Minibinder substitutions against a Flavobacteriales response regulatory domain-containing protein

Target sequence: MNKEFLNVIVADNDENTLIFFKNILKELKISIKVQCFTNGKDLMRYLNNDDAVVPELVFIKYTIPGKESMECLEEIESNPKFNNMVTVIFSEAIPENEVEDIFVKGANIYMKKPECFEKLKKVLTDIITINWQYHTSGLNIDNFILKV

Starting binder: MLKEIAKTVIKLLFSSPGSGIFFRFPNGSLMVQLEDDKLKIYFKKGTVDEEEMKELVKEFSEAFEEYKKENQ

In silico complex, binder last:
């Protein structure tokens, strides 16, 4: 169950963060292809391309330049093509009402980004684990229907 | 499987306080957060099946208490 090929996108203008994501995901025992974008405009241009591979997970920094992250979420939420894609918005600390806005816009996960590599590794591992548990559990996160 | 998901969510929430995990139902939604070592479960808008809600609260609460025992 741990040899699944996952496509993951990370959108962040901070090169150091992208390097950390790539290194952490490479260390996981599952095959992961990581594609990076440094702004929301390039991210959405890729995702909206008919030939694009839809990733299983997309991580979007809350404050990415170009197209706003919340605008990216609106586009993703409006297109059925992305119904099975897990969307993670991440940032440093933000007000609770802004976390609620992320929730309303249709993200699946809000991650408060840890400052250090080891904590980030733990959190990313947990997110990948949740994604795997989701796919094997009979739950549908988009609908959240528990089959008993 | 919900038990396993709940355990992983609780681990994530303790590793990065302020994070949130969002679940959407046909008739509503749920947000799970950790604030000051207290588990908060919000049910937002819509009609959530009462039995489904009880099971969710039960599984997250049990995972939360297990985590605290092991890490206190």

In the starting design, the binder's first helix lay along a target helix bearing V123, D126, I130 and Q133. Its first strand paired with the target backbone at N108 and Y110, and its sheet covered F103, beside the acidic E96 and E100. All structures and binding changes here were computed by a model, not observed in experiments. Residues cited with numbers up to 72 belong to the binder, and higher numbers to the target.

1. F23W+E55M changed a first-strand residue that packed on F144 and a second-helix residue that grazed V148. With these swapped in, the binder was predicted to bind much like the starting design, which remained the working design. W23 still packed on F144 and M55 only brushed I145, so the larger ring apparently added little.

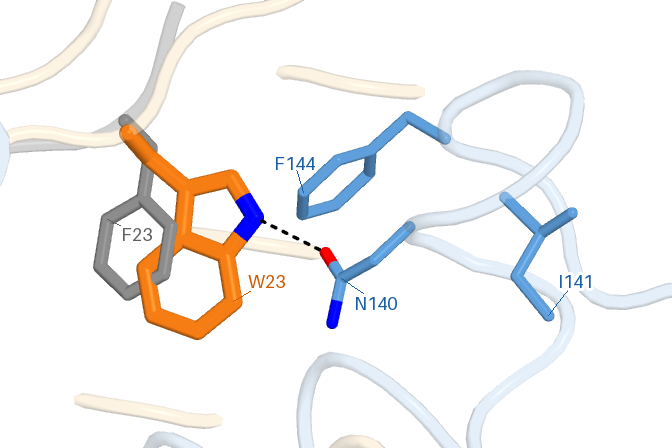
F23W near N140, I141 and F144, with the old side chain gray, the new one orange and target residues blue. Here and below, any dashes link polar atoms that lie close in one sampled model; the text follows the consensus of the predictions, so the two can differ.

2. L2F+E4I altered the start of the first helix, where L2 grazed L139 and the E4 backbone hydrogen-bonded to Q133. This candidate was modelled to engage the target about as tightly as the working design and was not kept. F2 found no stable partner and I4 only brushed Q133, suggesting little use for extra hydrophobic bulk here.

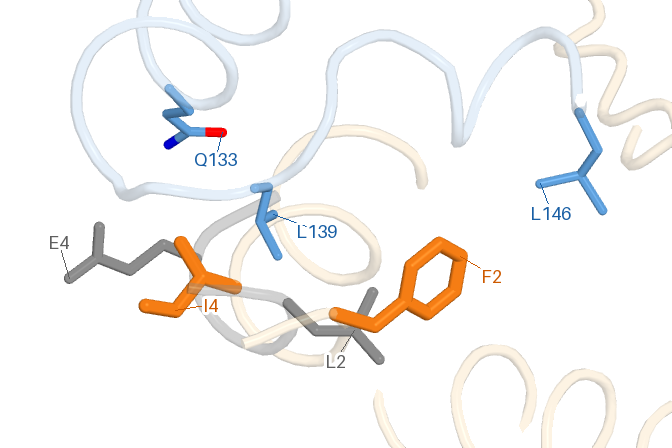
L2F+E4I with Q133, L139 and L146.

3. T8N+K11R changed two first-helix residues: T8 packed on D126, T129 and I130 and hydrogen-bonded to Q133, while K11 formed a salt bridge with D126. Predicted binding dropped, and the pair was discarded. The candidate could not be placed reliably on the target. Arginine preserves the charge, so losing threonine's methyl group was the likelier cause, though this was not isolated.

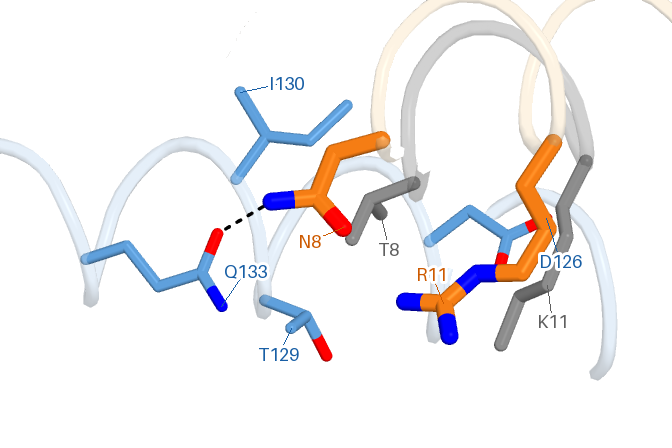
T8N+K11R with D126, T129, I130 and Q133.

4. E4V+I5P+K11M+F23L replaced two helix residues touching Q133, the lysine paired with D126 and the ring on F144. Relative to the working design, the set weakened the predicted interaction and was rejected. No dependable binding geometry emerged. Proline can disrupt a helix and methionine cannot form a salt bridge, but the individual effects were unresolved.

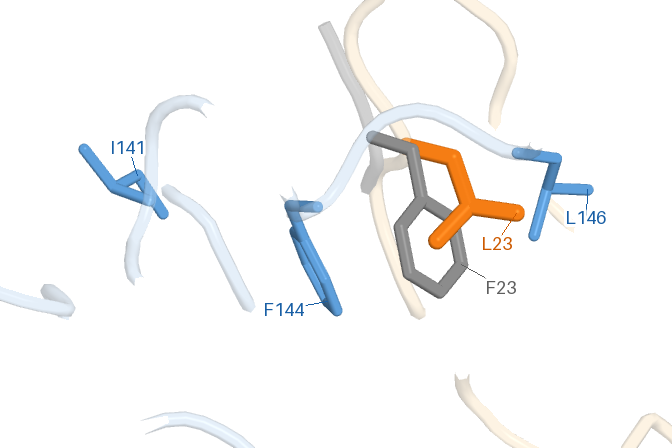
F23L with I141, F144 and L146.

5. G20E+Q33E altered the sheet, where G20 made a backbone hydrogen bond with Y110 and Q33 hydrogen-bonded to E96. The swap gave a weaker predicted binder and was set aside. Its placement was uncertain, but added negative charge near E96 and E100 was plausibly repulsive.

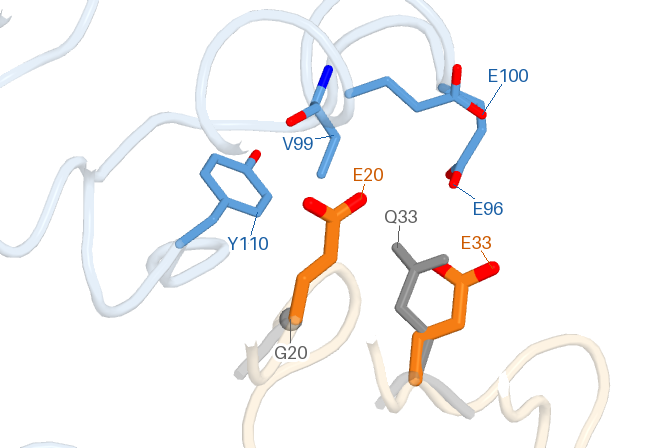
G20E+Q33E laid onto the earlier design's pose, with E96, V99, E100 and Y110.

6. L12F+S15H changed the end of the first helix, where L12 packed on V123, D126 and I127, and S15 only skimmed K122, V123 and D126. The candidate was predicted to engage the target more tightly and became the working design. F12 additionally reached I109, while H15 packed on K122 and hydrogen-bonded to D126, although K11 lost its salt bridge. The larger side chains probably filled space left open between the target's helix and strand.

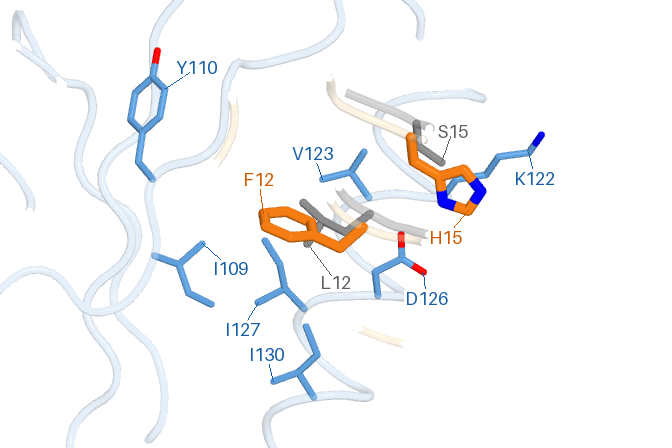
L12F+S15H with I109, K122, V123, D126 and I127.

7. G18Y+E52D replaced a loop glycine that grazed Y110 and K112 and a second-helix glutamate that grazed V148. Computed binding fell, and neither was retained. Y18 packed on K112, and D52 brushed I145 and L146. These contacts did not explain the decline, though the loop may have needed glycine's flexibility.

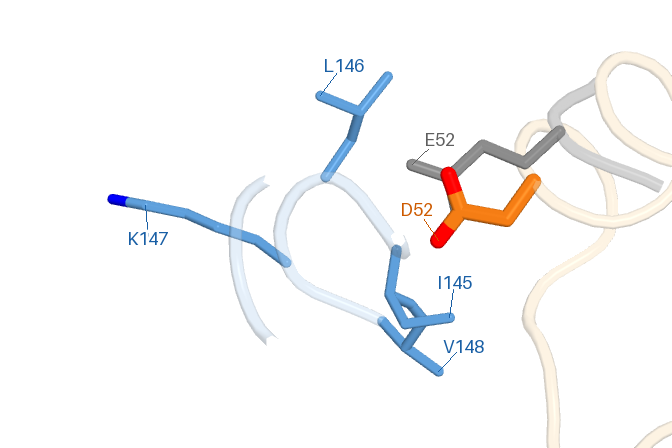
E52D with I145, L146, K147 and V148.

8. E4D+R24D changed E4, now only grazing Q133, and first-strand R24, which formed a salt bridge with E77, hydrogen-bonded to the G106 backbone and packed on N143. The pair made the modelled interaction neither clearly stronger nor weaker and was not adopted. D4 still grazed Q133, and D24 merely brushed I145. The arginine's contacts seemingly contributed little at this stage.

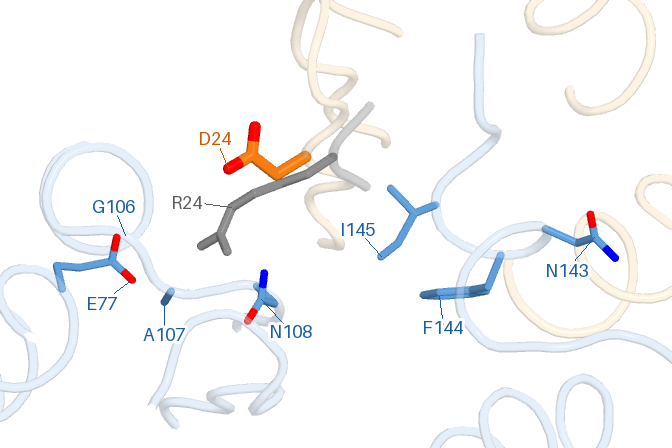
R24D with E77, G106, N143 and I145.

9. S16W+R24F replaced the same arginine and a loop serine that hydrogen-bonded to the K112 backbone and packed on V123. The binder ended up weaker in prediction, so the working design stood. W16 packed on P114, K119, K122 and V123 and hydrogen-bonded to D126, while F24 lay against F103, G106, A107 and I141. However, T8 and V9 lost their packing on I130, suggesting that the bulk displaced the first helix.

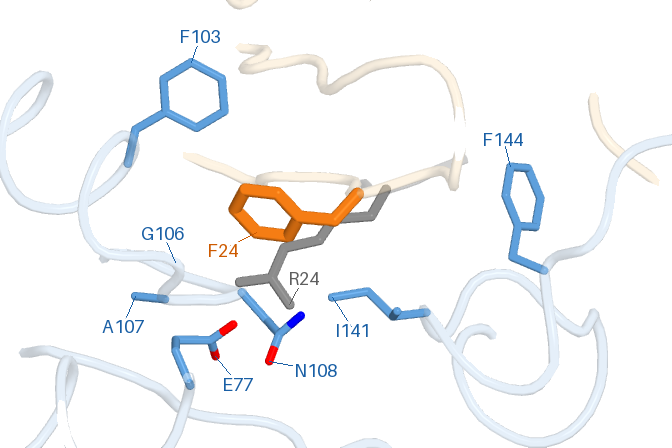
R24F with E77, F103, G106, A107 and I141.

10. L2V+S16A+I21V+K44M changed that serine again, along with first-strand I21, which packed on I109, and L2 and third-strand K44, which by then lacked stable partners. This binder was expected to hold the target more tightly, and all four were carried forward. A16 kept V123 but gave up the hydrogen bond. V2, V21 and M44 made only glancing contacts, while F12 gained M111. Smaller side chains may have let the helix settle closer, but no single substitution could be credited.

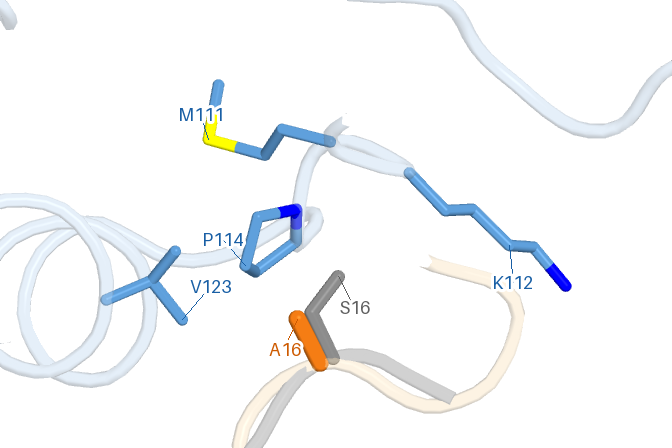
S16A with M111, K112, P114 and V123.

11. G20A+Y42K changed the glycine paired with the Y110 backbone and a third-strand tyrosine with no lasting target contact. Predicted binding rose, making this the working design. A20 kept the backbone bond, K42 formed a salt bridge with E100, and F22 gained packing on V99, A107 and I109. Lysine likely suited the acidic patch, while alanine may have steadied the strand without glutamate's size or charge.

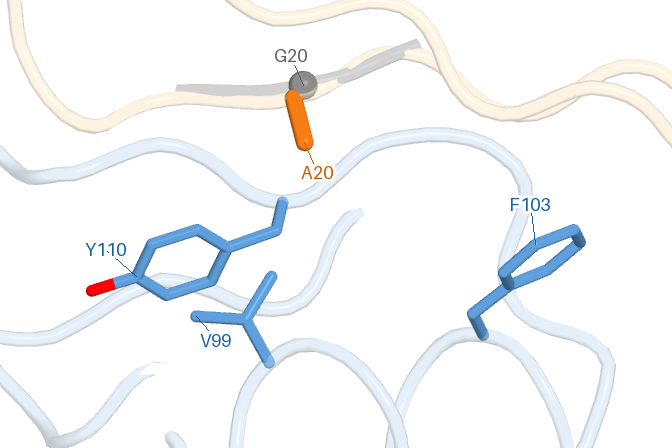
G20A with V99, F103 and Y110.

12. K11R+D49K replaced the lysine packed on D126 and a loop aspartate with no consistent partner. The pair strengthened the computed interaction and was kept. R11 formed a salt bridge with D126, K49 stayed unengaged, and F23 gained L139. The restored bridge probably helped, although D49K also changed the overall charge. This result pointed further toward T8N as the problem in candidate 3.

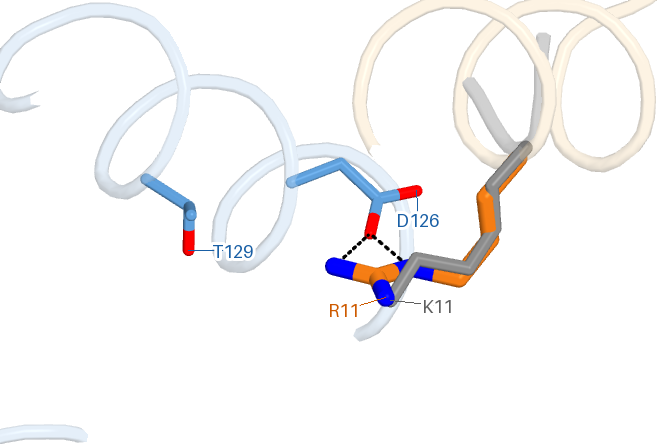
K11R with D126 and T129.

13. F23L+L30G shrank F23, now packed on Y134 and L139, and second-strand L30, which grazed F103. Swapping them in produced a weaker predicted binder, which was dropped. Both new residues only skimmed F103, and the K40 salt bridge with E96 disappeared. Leucine probably could not replace the ring's packing, and glycine may have loosened the sheet.

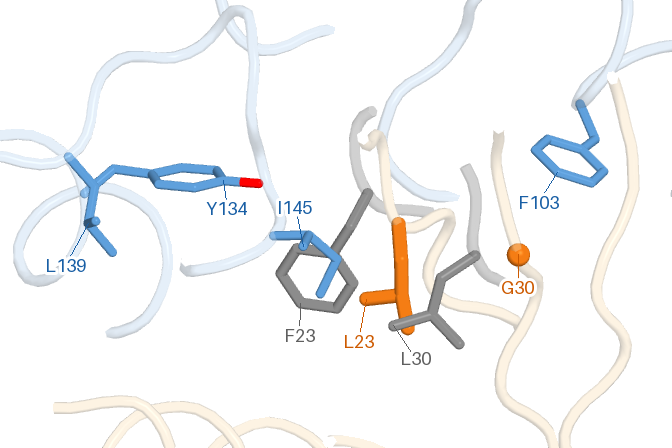
F23L+L30G with F103, Y134, L139 and I145.

14. S19A+F25M changed a loop serine that packed on M111 and hydrogen-bonded to the K112 backbone, and a first-strand ring that packed on F144. The candidate engaged the target less tightly in the model and was not kept. A19 retained M111 but had no hydroxyl for the hydrogen bond, and M25 only grazed L146. Either loss could have mattered, despite new F23 packing on F144 and L146.

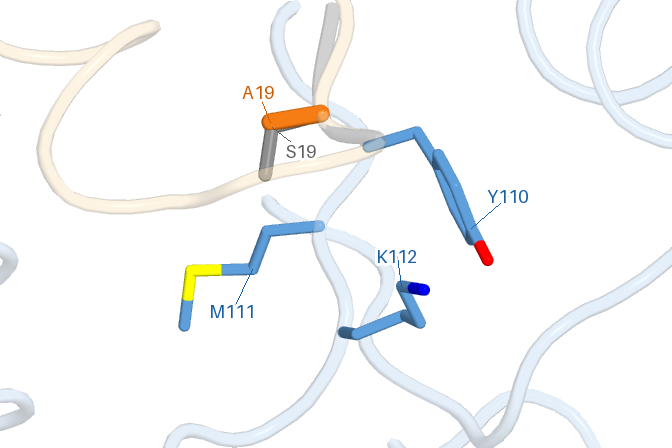
S19A with Y110, M111 and K112.

15. R11K+H15N+V21I+R24K changed the two helix partners of D126, a valine grazing I109, and R24. That arginine now packed on F103 and G106 and hydrogen-bonded to the backbones of F103, A107 and I141. Predicted binding declined, and the set was rejected. K11 and N15 preserved the bonds to D126, and I21 packed on I109. K24 bonded to E77 and G106 instead of its predecessor's partners. Arginine's newer network may have mattered more than the contacts lost in candidate 8, but its role was not isolated.

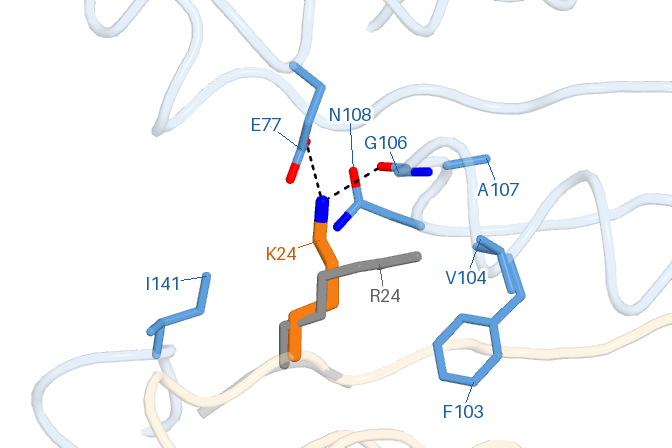
R24K with E77, F103, G106, A107 and I141.

16. P26K+G28A replaced a loop proline packed on I141 and F144 and a second-strand glycine with no regular partner. Against the working design, the pair made the predicted interaction weaker and was discarded. Neither new residue held a contact, and F23 lost Y134. Proline likely supplied both a nonpolar surface and a turn shape that lysine could not.

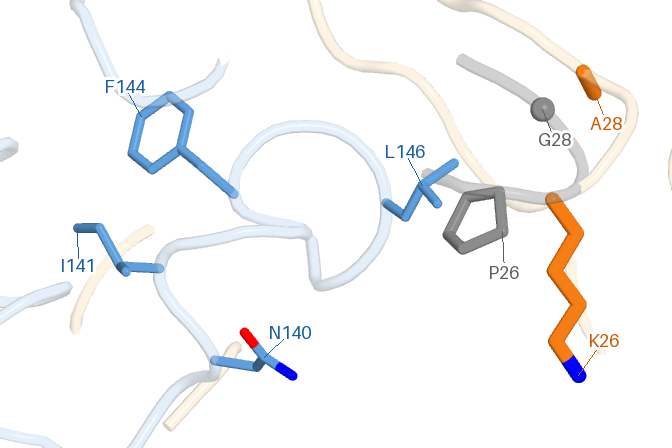
P26K+G28A with N140, I141, F144 and L146.

17. I5M+F22M changed first-helix I5, packed on Q133, Y134 and S137, and first-strand F22, nestled among V99, I102, F103 and A107 through Y110. With these swapped in, the binder was modelled as weaker, leaving the working design unchanged. M5 touched Q133 and L139. M22 kept the backbone bond to N108 but packed only on F103 and N108, suggesting that a flexible chain filled this pocket less well than a ring.

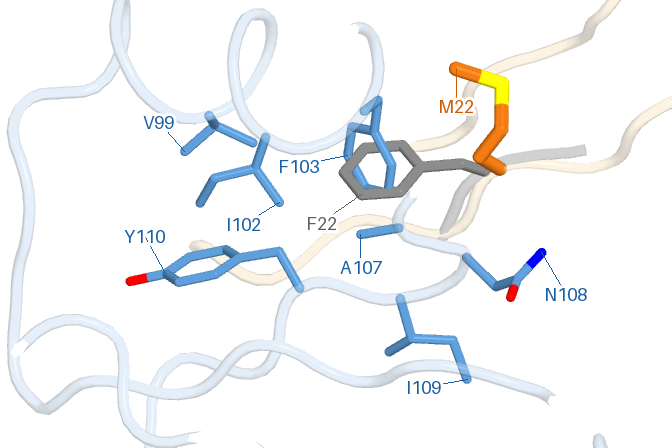
F22M with V99, I102, F103 and A107 through Y110.

The best design overall was candidate 12, carrying L2V+K11R+L12F+S15H+S16A+G20A+I21V+Y42K+K44M+D49K. It was predicted to bind far better than the starting design, with a confidently modelled interface.

Final binder: MVKEIAKTVIRFLFHAPGSAVFFRFPNGSLMVQLEDDKLKIKFMKGTVKEEEMKELVKEFSEAFEEYKKENQ

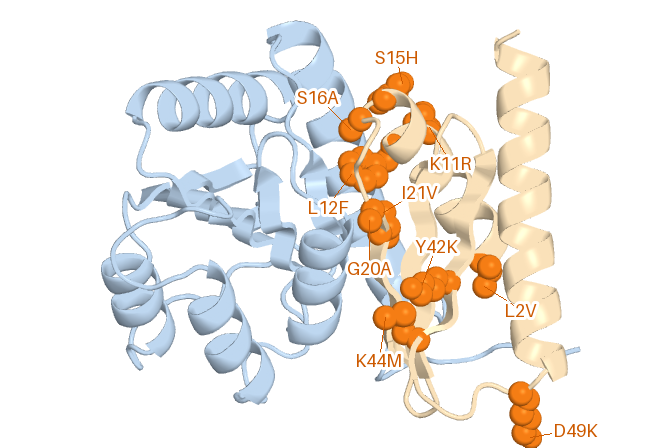
The whole final complex, with the target pale blue, the binder pale orange and side chains differing from the start as orange spheres.

The predictions favored an interface built on two aromatic anchors: F12 between the target's helix and strand, and F22 in the pocket beside F103. Further rings at 23 and 25, with P26, covered Y134, L139, I141 and F144. Small residues suited 16 and 20, with the backbones of 20 and 22 pairing with the target strand. The favored polar contacts were T8 with Q133, R11 and H15 with D126, S19 with the K112 backbone, R24 with the backbone around A107, and lysines at 40 and 42 with E96 and E100.

Since substitutions always came in groups, these preferences remained inferences. The predictions argued against acidic residues facing E96 and E100, bulk at 16 or 18, proline in the first helix, and replacing T8, P26 or the interface rings with side chains that pack less well.